Fitting a nanobody to the immunity protein CdiI

CdiI, a bacterial immunity protein, poses a problem of mixed chemistry. The site in question combines strands bearing small and hydrophobic side chains with many aspartates and glutamates. A binder has to cover the greasy parts without stripping water from charged groups and leaving them unpartnered.

The target sequence: MNMEEILNPVEIAIDNEDSDDGFFSVGFILNFDVDQVPHNIGLCRDAYENPDSIYVEPDDQIYGFRTRNASFTVNELILTISLHDENKFYWDGSKSVRIKLDPKKKDDAVACLRRIFDLQP

The starting binder, a nanobody (VHH): QVQLVESGGGSVQAGGSLRLSCAASGKTDDISSMGWFRQAPGKEREGVAALIRVVGFTYYADSVKGRFTVSLDNAKNTVYLQMNSLKPEDTALYYCAARVRESFPLLQPSRYEYWGQGTQVTVSA

In silico complex, binder last:
Amino acid sequence: MNMEEILNPVEIAIDNEDSDDGFFSVGFILNFDVDQVPHNIGLCRDAYENPDSIYVEPDDQIYGFRTRNASFTVNELILTISLHDENKFYWDGSKSVRIKLDPKKKDDAVACLRRIFDLQP
Amino acid sequence: QVQLVESGGGSVQAGGSLRLSCAASGKTDDISSMGWFRQAPGKEREGVAALIRVVGFTYYADSVKGRFTVSLDNAKNTVYLQMNSLKPEDTALYYCAARVRESFPLLQPSRYEYWGQGTQVTVSA
């Protein structure tokens, strides 16, 4: 059920390098079997081109969406991403997803997520 | 610097198979992922498949999942795209691409730094 489901990524990719392009992303590879749903979730923000929105792409671009109203919390190692607009995650229609972070990557992931979620009107 | 050279394109009838190769040279140890992209006439370039080297993760566009397989031969620094059950809509110029910094989305062309020349795949009905 939704409340007990915590996704366990096999890999977390973090692009928080300060670069001239202002692009930040965190990606979660959830399963090497691409028939599993979801098998990856990516979040990114282009602070120069689209500073007021986050792009979220689970699995394939056809399921991707932009949101102007979302938040994240981290309690111990559990990341919760919550959608506060009309968007829903495509596989179950839910408004949130819970992801266990790798302890070695937690601080870097949170730092990058703060940049991704720091929307500029 | 990374140089990418594709090969293996050609013409085939629907239902057939082709195998594309992309040989990488130069500073190949810096490559984090490699992928295949394609562009049909009048369409934008789209992602087909990608491989993340460190973990061996492979990712496919839904339109090719189950039919195409990406693989890597680290000893030859060569990525392959095995294309089975080909359809006329697979007709496109296929590009190999590589990047040194991992980011998401996995198949976003603008996040890839190095590109091959392209190899044509034509699938006839």

Residues are numbered sequentially along each chain, without an antibody numbering scheme. Every structure here is computed, and every change in binding reflects a model's assessment of the interface, not a measurement. Each candidate carries one binder edit and is compared with the current lead, initially the starting nanobody.

Candidate 1. Problem: The binder's F104, in CDR3, rests against target A13, G27, I29 and G42, and its backbone hydrogen-bonds to target S25. Does F104M hurt or help binding?

Solution: It hurts badly in the prediction, and the model finds no reliable way to dock the variant. Target glycines and alanine leave room for a broad ring to lie close to the strands, and flexible methionine probably covers that surface poorly.

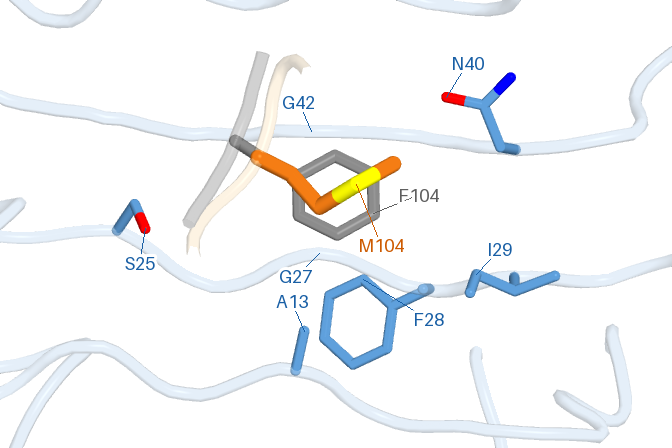
F104M beside target A13, G27, I29 and G42, with the old side chain gray, the new one orange and target residues blue. The close-ups each come from a single predicted structure, whose polar contacts are dashed; the text follows the consensus of the predictions, so the two can differ.

Candidate 2. Problem: In CDR2, the binder's V55 touches target F32. Would V55I be a step backward?

Solution: No, the prediction is more like standing still. Isoleucine keeps the contact with target F32 and also reaches target E11, but a little more hydrocarbon beside an acid apparently earns nothing. Valine stays.

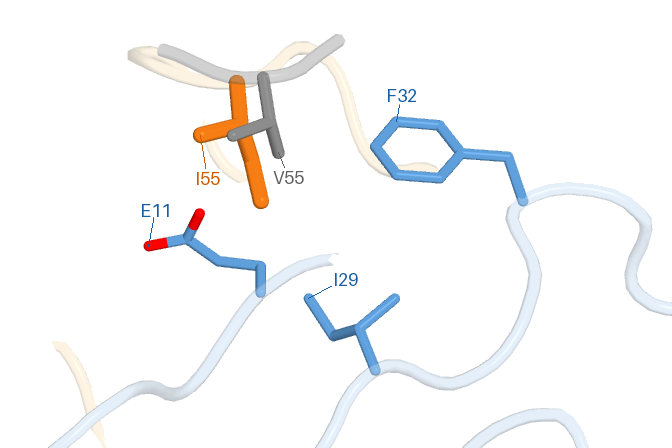
V55I with target E11, I29 and F32.

Candidate 3. Problem: The binder's F104 lies across target A13, G27, I29 and G42. Is F104L tolerated without loss of affinity?

Solution: No, predicted affinity falls sharply, and the complex has no trustworthy arrangement. Leucine is hydrophobic but shorter and branched, which suggests that this patch needs the right shape as well as a greasy side chain.

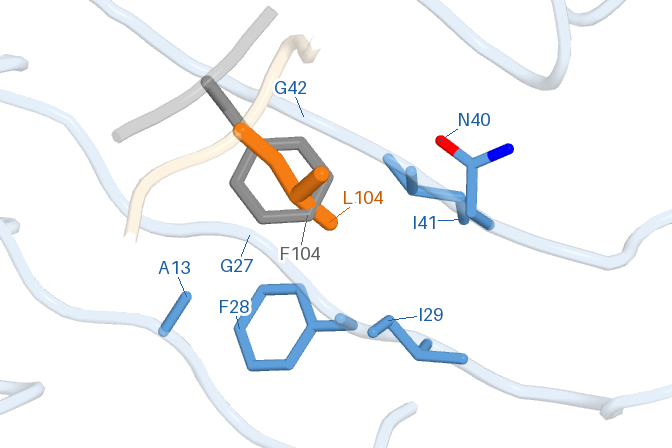
F104L with target A13, G27, I29 and G42.

Candidate 4. Problem: The binder's V54, in CDR2, makes no lasting contact with the target. Is binding gained or reduced with V54S?

Solution: Gained, according to the model, and this candidate becomes the current lead. Serine makes no lasting contact either, though the binder's Y59 now touches target N40. A small polar residue may let the loop settle differently, but the contacts do not really explain the gain.

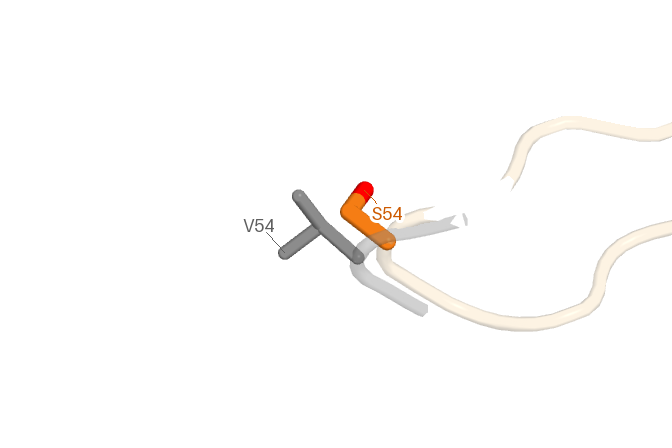
V54S, with no target residue near enough to draw.

Candidate 5. Problem: In the current lead, binder F104 also touches target N40 and keeps its backbone hydrogen bond to target S25. Where does F104P stand relative to that lead?

Solution: Far behind in predicted binding, with no convincing docked structure. Proline removes the aromatic ring, restricts the backbone and lacks an amide hydrogen to donate, any of which could unsettle this part of CDR3.

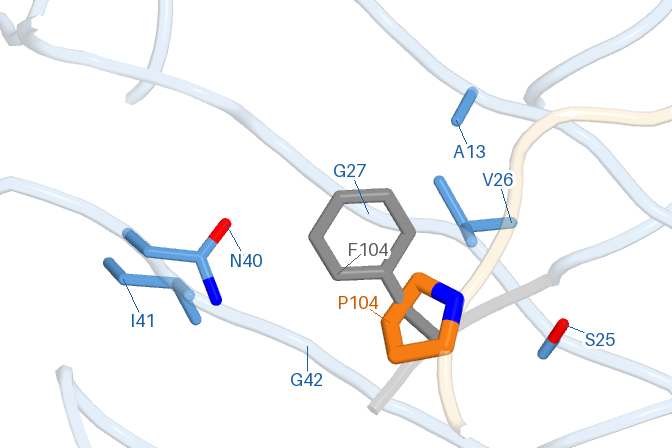
F104P with target A13, S25, G27, N40 and G42.

Candidate 6. Problem: The binder's L107, in CDR3, has no consistent partner on the target. Is L107Y a gain, a loss or neutral?

Solution: A predicted gain, so it joins V54S in the current lead. Tyrosine lies against target D60 and Q61, while its backbone hydrogen-bonds to target E57. Its polar-tipped ring plausibly suits this polar edge better than leucine does.

The effects spread further. The backbone of binder G47 bonds to target Q61, and binder P105 meets target G42. Binder Y59 gives up its hold on target D59 and D60 and touches target H39, so the benefit may come partly from a resettled interface.

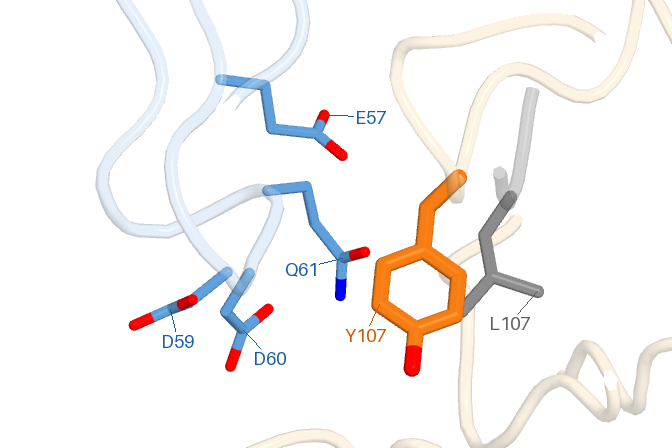
L107Y with target E57, D59, D60 and Q61.

Candidate 7. Problem: Binder F104 still covers target A13, G27, I29, N40 and G42. Does F104Q help or hurt?

Solution: It hurts modelled binding severely, leaving the nanobody's placement uncertain. Glutamine probably fails to match the ring's coverage, and its amide would be costly to bury on a largely nonpolar patch.

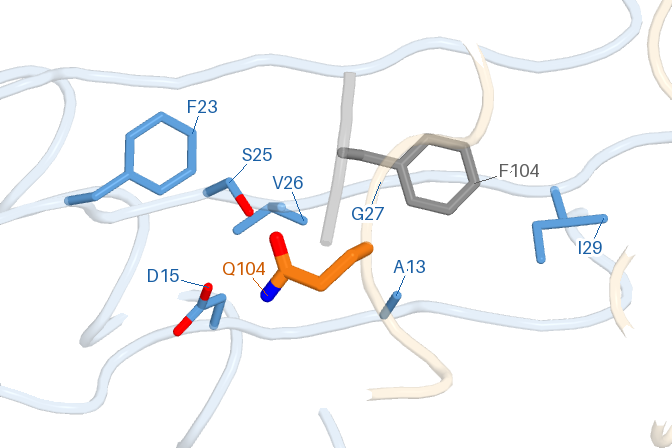
F104Q laid onto the earlier design's pose, with target A13, S25, G27 and I29.

Candidate 8. Problem: The ring of binder F104 sits over the target strands around G27 and G42. Would F104H be a step backward?

Solution: Yes, predicted binding becomes much worse, and no dependable complex emerges. Histidine is flat and aromatic, but smaller and far more polar than phenylalanine. Being a ring is apparently not enough.

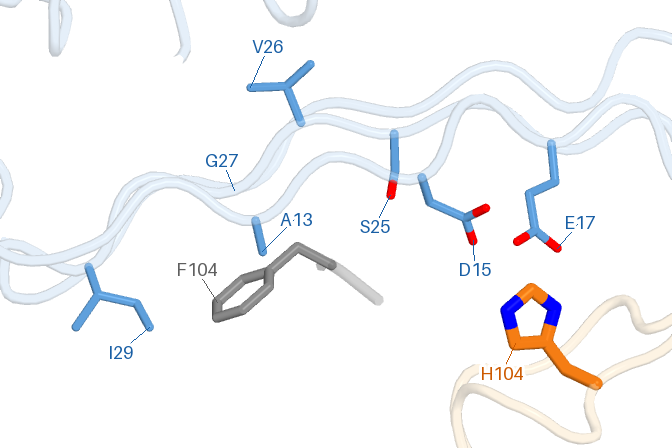
F104H laid onto the earlier design's pose, with target A13, S25, G27 and I29.

Candidate 9. Problem: In the current lead, binder V55 rests against target E11. Is V55P tolerated without loss of affinity?

Solution: No, a large loss is predicted, and the model cannot place the binder with confidence. Since isoleucine was acceptable here earlier, the likelier cause is proline's constraint on the CDR2 backbone, more than the loss of valine's contact.

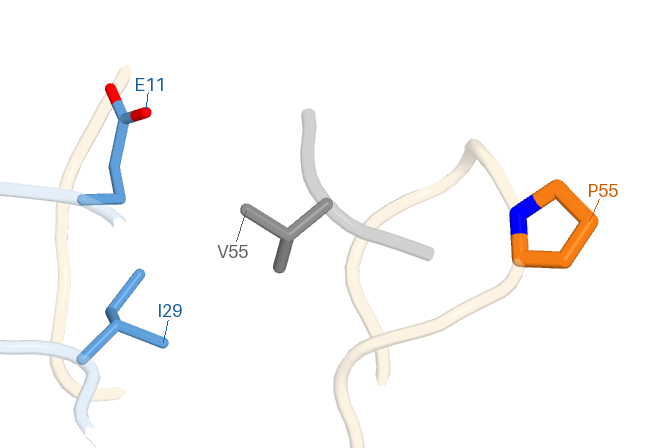
V55P laid onto the earlier design's pose, with target E11 and I29.

Candidate 10. Problem: Binder F104 spans the target surface that includes A13, I29 and N40. Is binding gained or reduced with F104T?

Solution: Greatly reduced in the model, with no settled binding geometry. Threonine is short and carries a hydroxyl, so it would probably leave much of the patch uncovered.

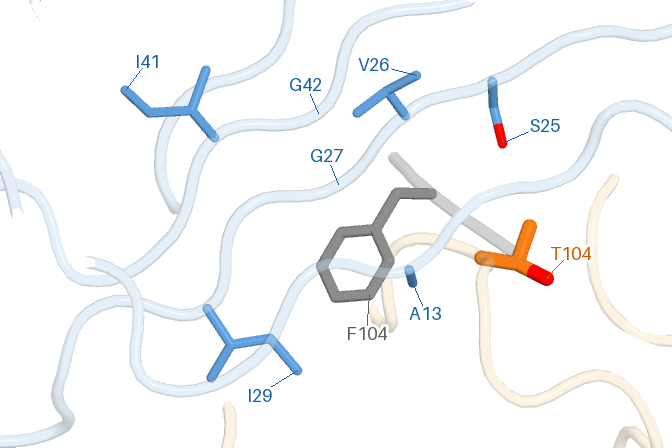
F104T laid onto the earlier design's pose, with target A13, G27, I29 and G42.

Candidate 11. Problem: The binder's F57, in CDR2, nestles against target V10, I29 and F32. Where does F57Y stand relative to the current lead?

Solution: About level in the prediction, so phenylalanine stays. Tyrosine keeps target I29 and F32, drops V10, touches N40 and hydrogen-bonds to H39 and N40. Binder K65 also bonds to the backbone of target V34.

In exchange, binder I52 leaves target I29, binder Y59 leaves target H39, and binder S103 loses its hydrogen bond to target D15. The gains and losses seem to cancel.

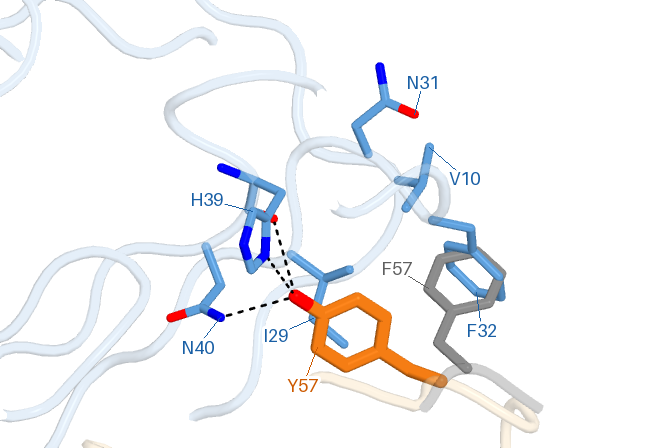
F57Y with target V10, I29, F32, H39 and N40.

Candidate 12. Problem: The binder's S32, in CDR1, makes no regular contact with the target. Is S32Y a gain, a loss or neutral?

Solution: A computed gain, and the current lead now carries it alongside V54S and L107Y. Tyrosine hydrogen-bonds to target E11, probably because it holds its hydroxyl much farther out than serine can. The binder's S54, introduced earlier, now bonds to the same glutamate, giving that acid partners from both CDR1 and CDR2.

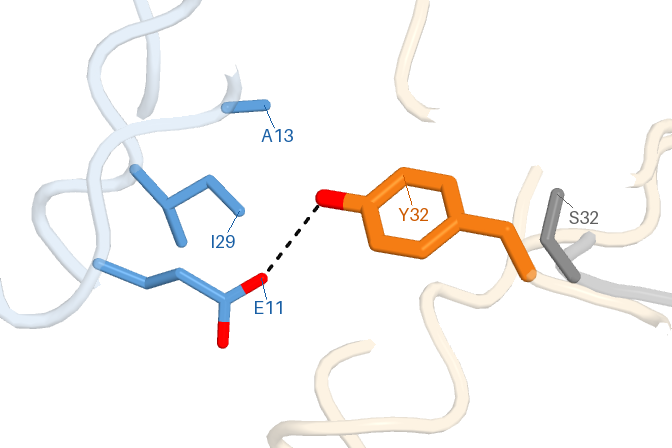
S32Y with target E11, A13 and I29.

Candidate 13. Problem: The binder's Q108, in CDR3, leans on target Y55. Does Q108M hurt or help?

Solution: Neither, as far as the model can tell, and glutamine stays. Methionine touches target F23 and C44 as well as Y55, and binder Y59 meets target N40, but binder P105 loses target G42. The extra hydrophobic contact may simply offset that loss.

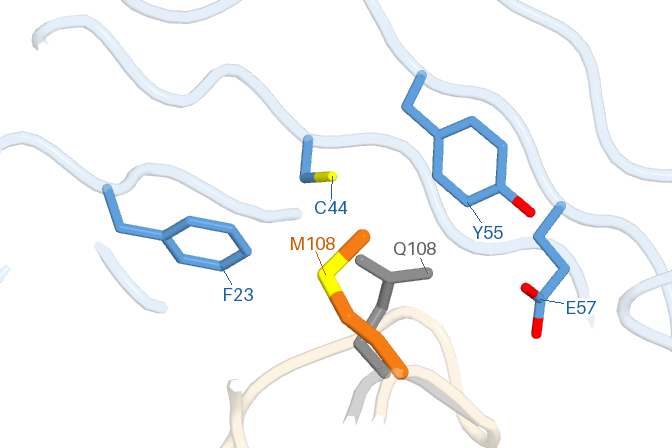
Q108M with target F23, C44, Y55 and E57.

Candidate 14. Problem: The binder's P109, in CDR3, has no stable contact with the target. Would P109E be a step backward?

Solution: Yes, predicted binding worsens, so proline stays. Glutamate finds no partner either, and the contacts offer no explanation. Proline may help shape the loop, or added negative charge may be unwelcome near an acidic target.

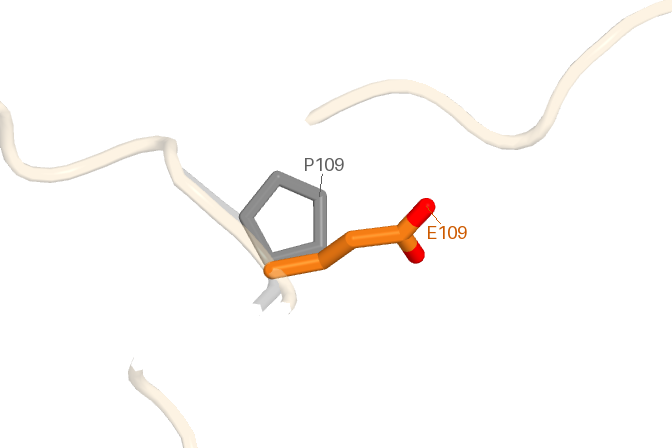
P109E, with no target residue near enough to draw.

Candidate 15. Problem: Binder F104 remains against target A13, G27, I29, N40 and G42, its backbone bonded to target S25. Is F104N tolerated without loss of affinity?

Solution: No, expected affinity drops steeply, and the docking becomes unreliable. Asparagine is small and polar, and like the other replacements tried here it lacks the broad nonpolar face that this patch seems to need.

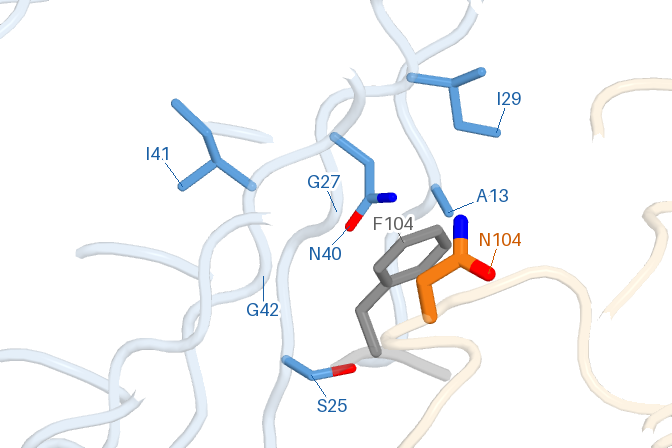
F104N laid onto the earlier design's pose, with target A13, G27, I29, N40 and G42.

The best design overall is candidate 12, carrying S32Y+V54S+L107Y. It is predicted to bind far better than the starting nanobody, and its interface is modelled with confidence.

The final sequence: QVQLVESGGGSVQAGGSLRLSCAASGKTDDIYSMGWFRQAPGKEREGVAALIRSVGFTYYADSVKGRFTVSLDNAKNTVYLQMNSLKPEDTALYYCAARVRESFPLYQPSRYEYWGQGTQVTVSA

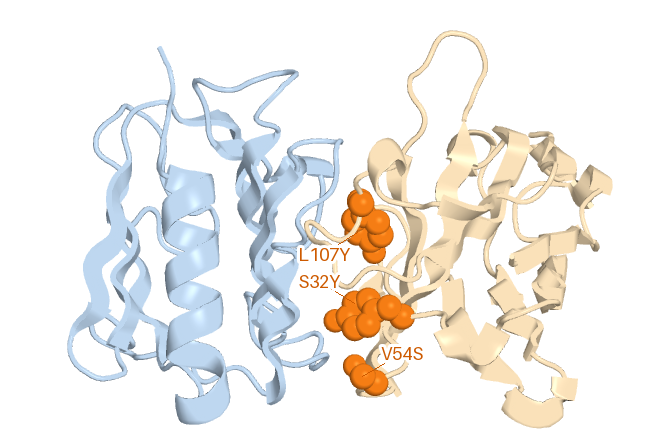
The whole final complex, with the target pale blue, the binder pale orange and the side chains that differ from the start as orange spheres.

So what does CdiI want from a binder? Above all, the predictions favor phenylalanine at binder position 104, lying over target A13, G27, I29, N40 and G42. Every replacement tried is heavily penalized, though tyrosine and tryptophan remain untested. Nearby, binder position 57 accepts phenylalanine or tyrosine against target I29 and F32, and binder position 55 accepts valine or isoleucine.

Around that hydrophobic center, the predictions favor side chains that suit acids. Binder Y32 and S54 offer hydroxyls to target E11, and binder Y107 lies along target D60 and Q61. The binder's R101 and R111 form modelled salt bridges with target D15 and D21 respectively, although no edit tests their importance.

The predictions argue against replacing binder F104 with smaller, flexible or polar residues, putting proline at binder position 55, or trading binder P109 for glutamate. They also give no reason to chase extra contacts for their own sake, since V55I, F57Y and Q108M each add some without improving modelled binding.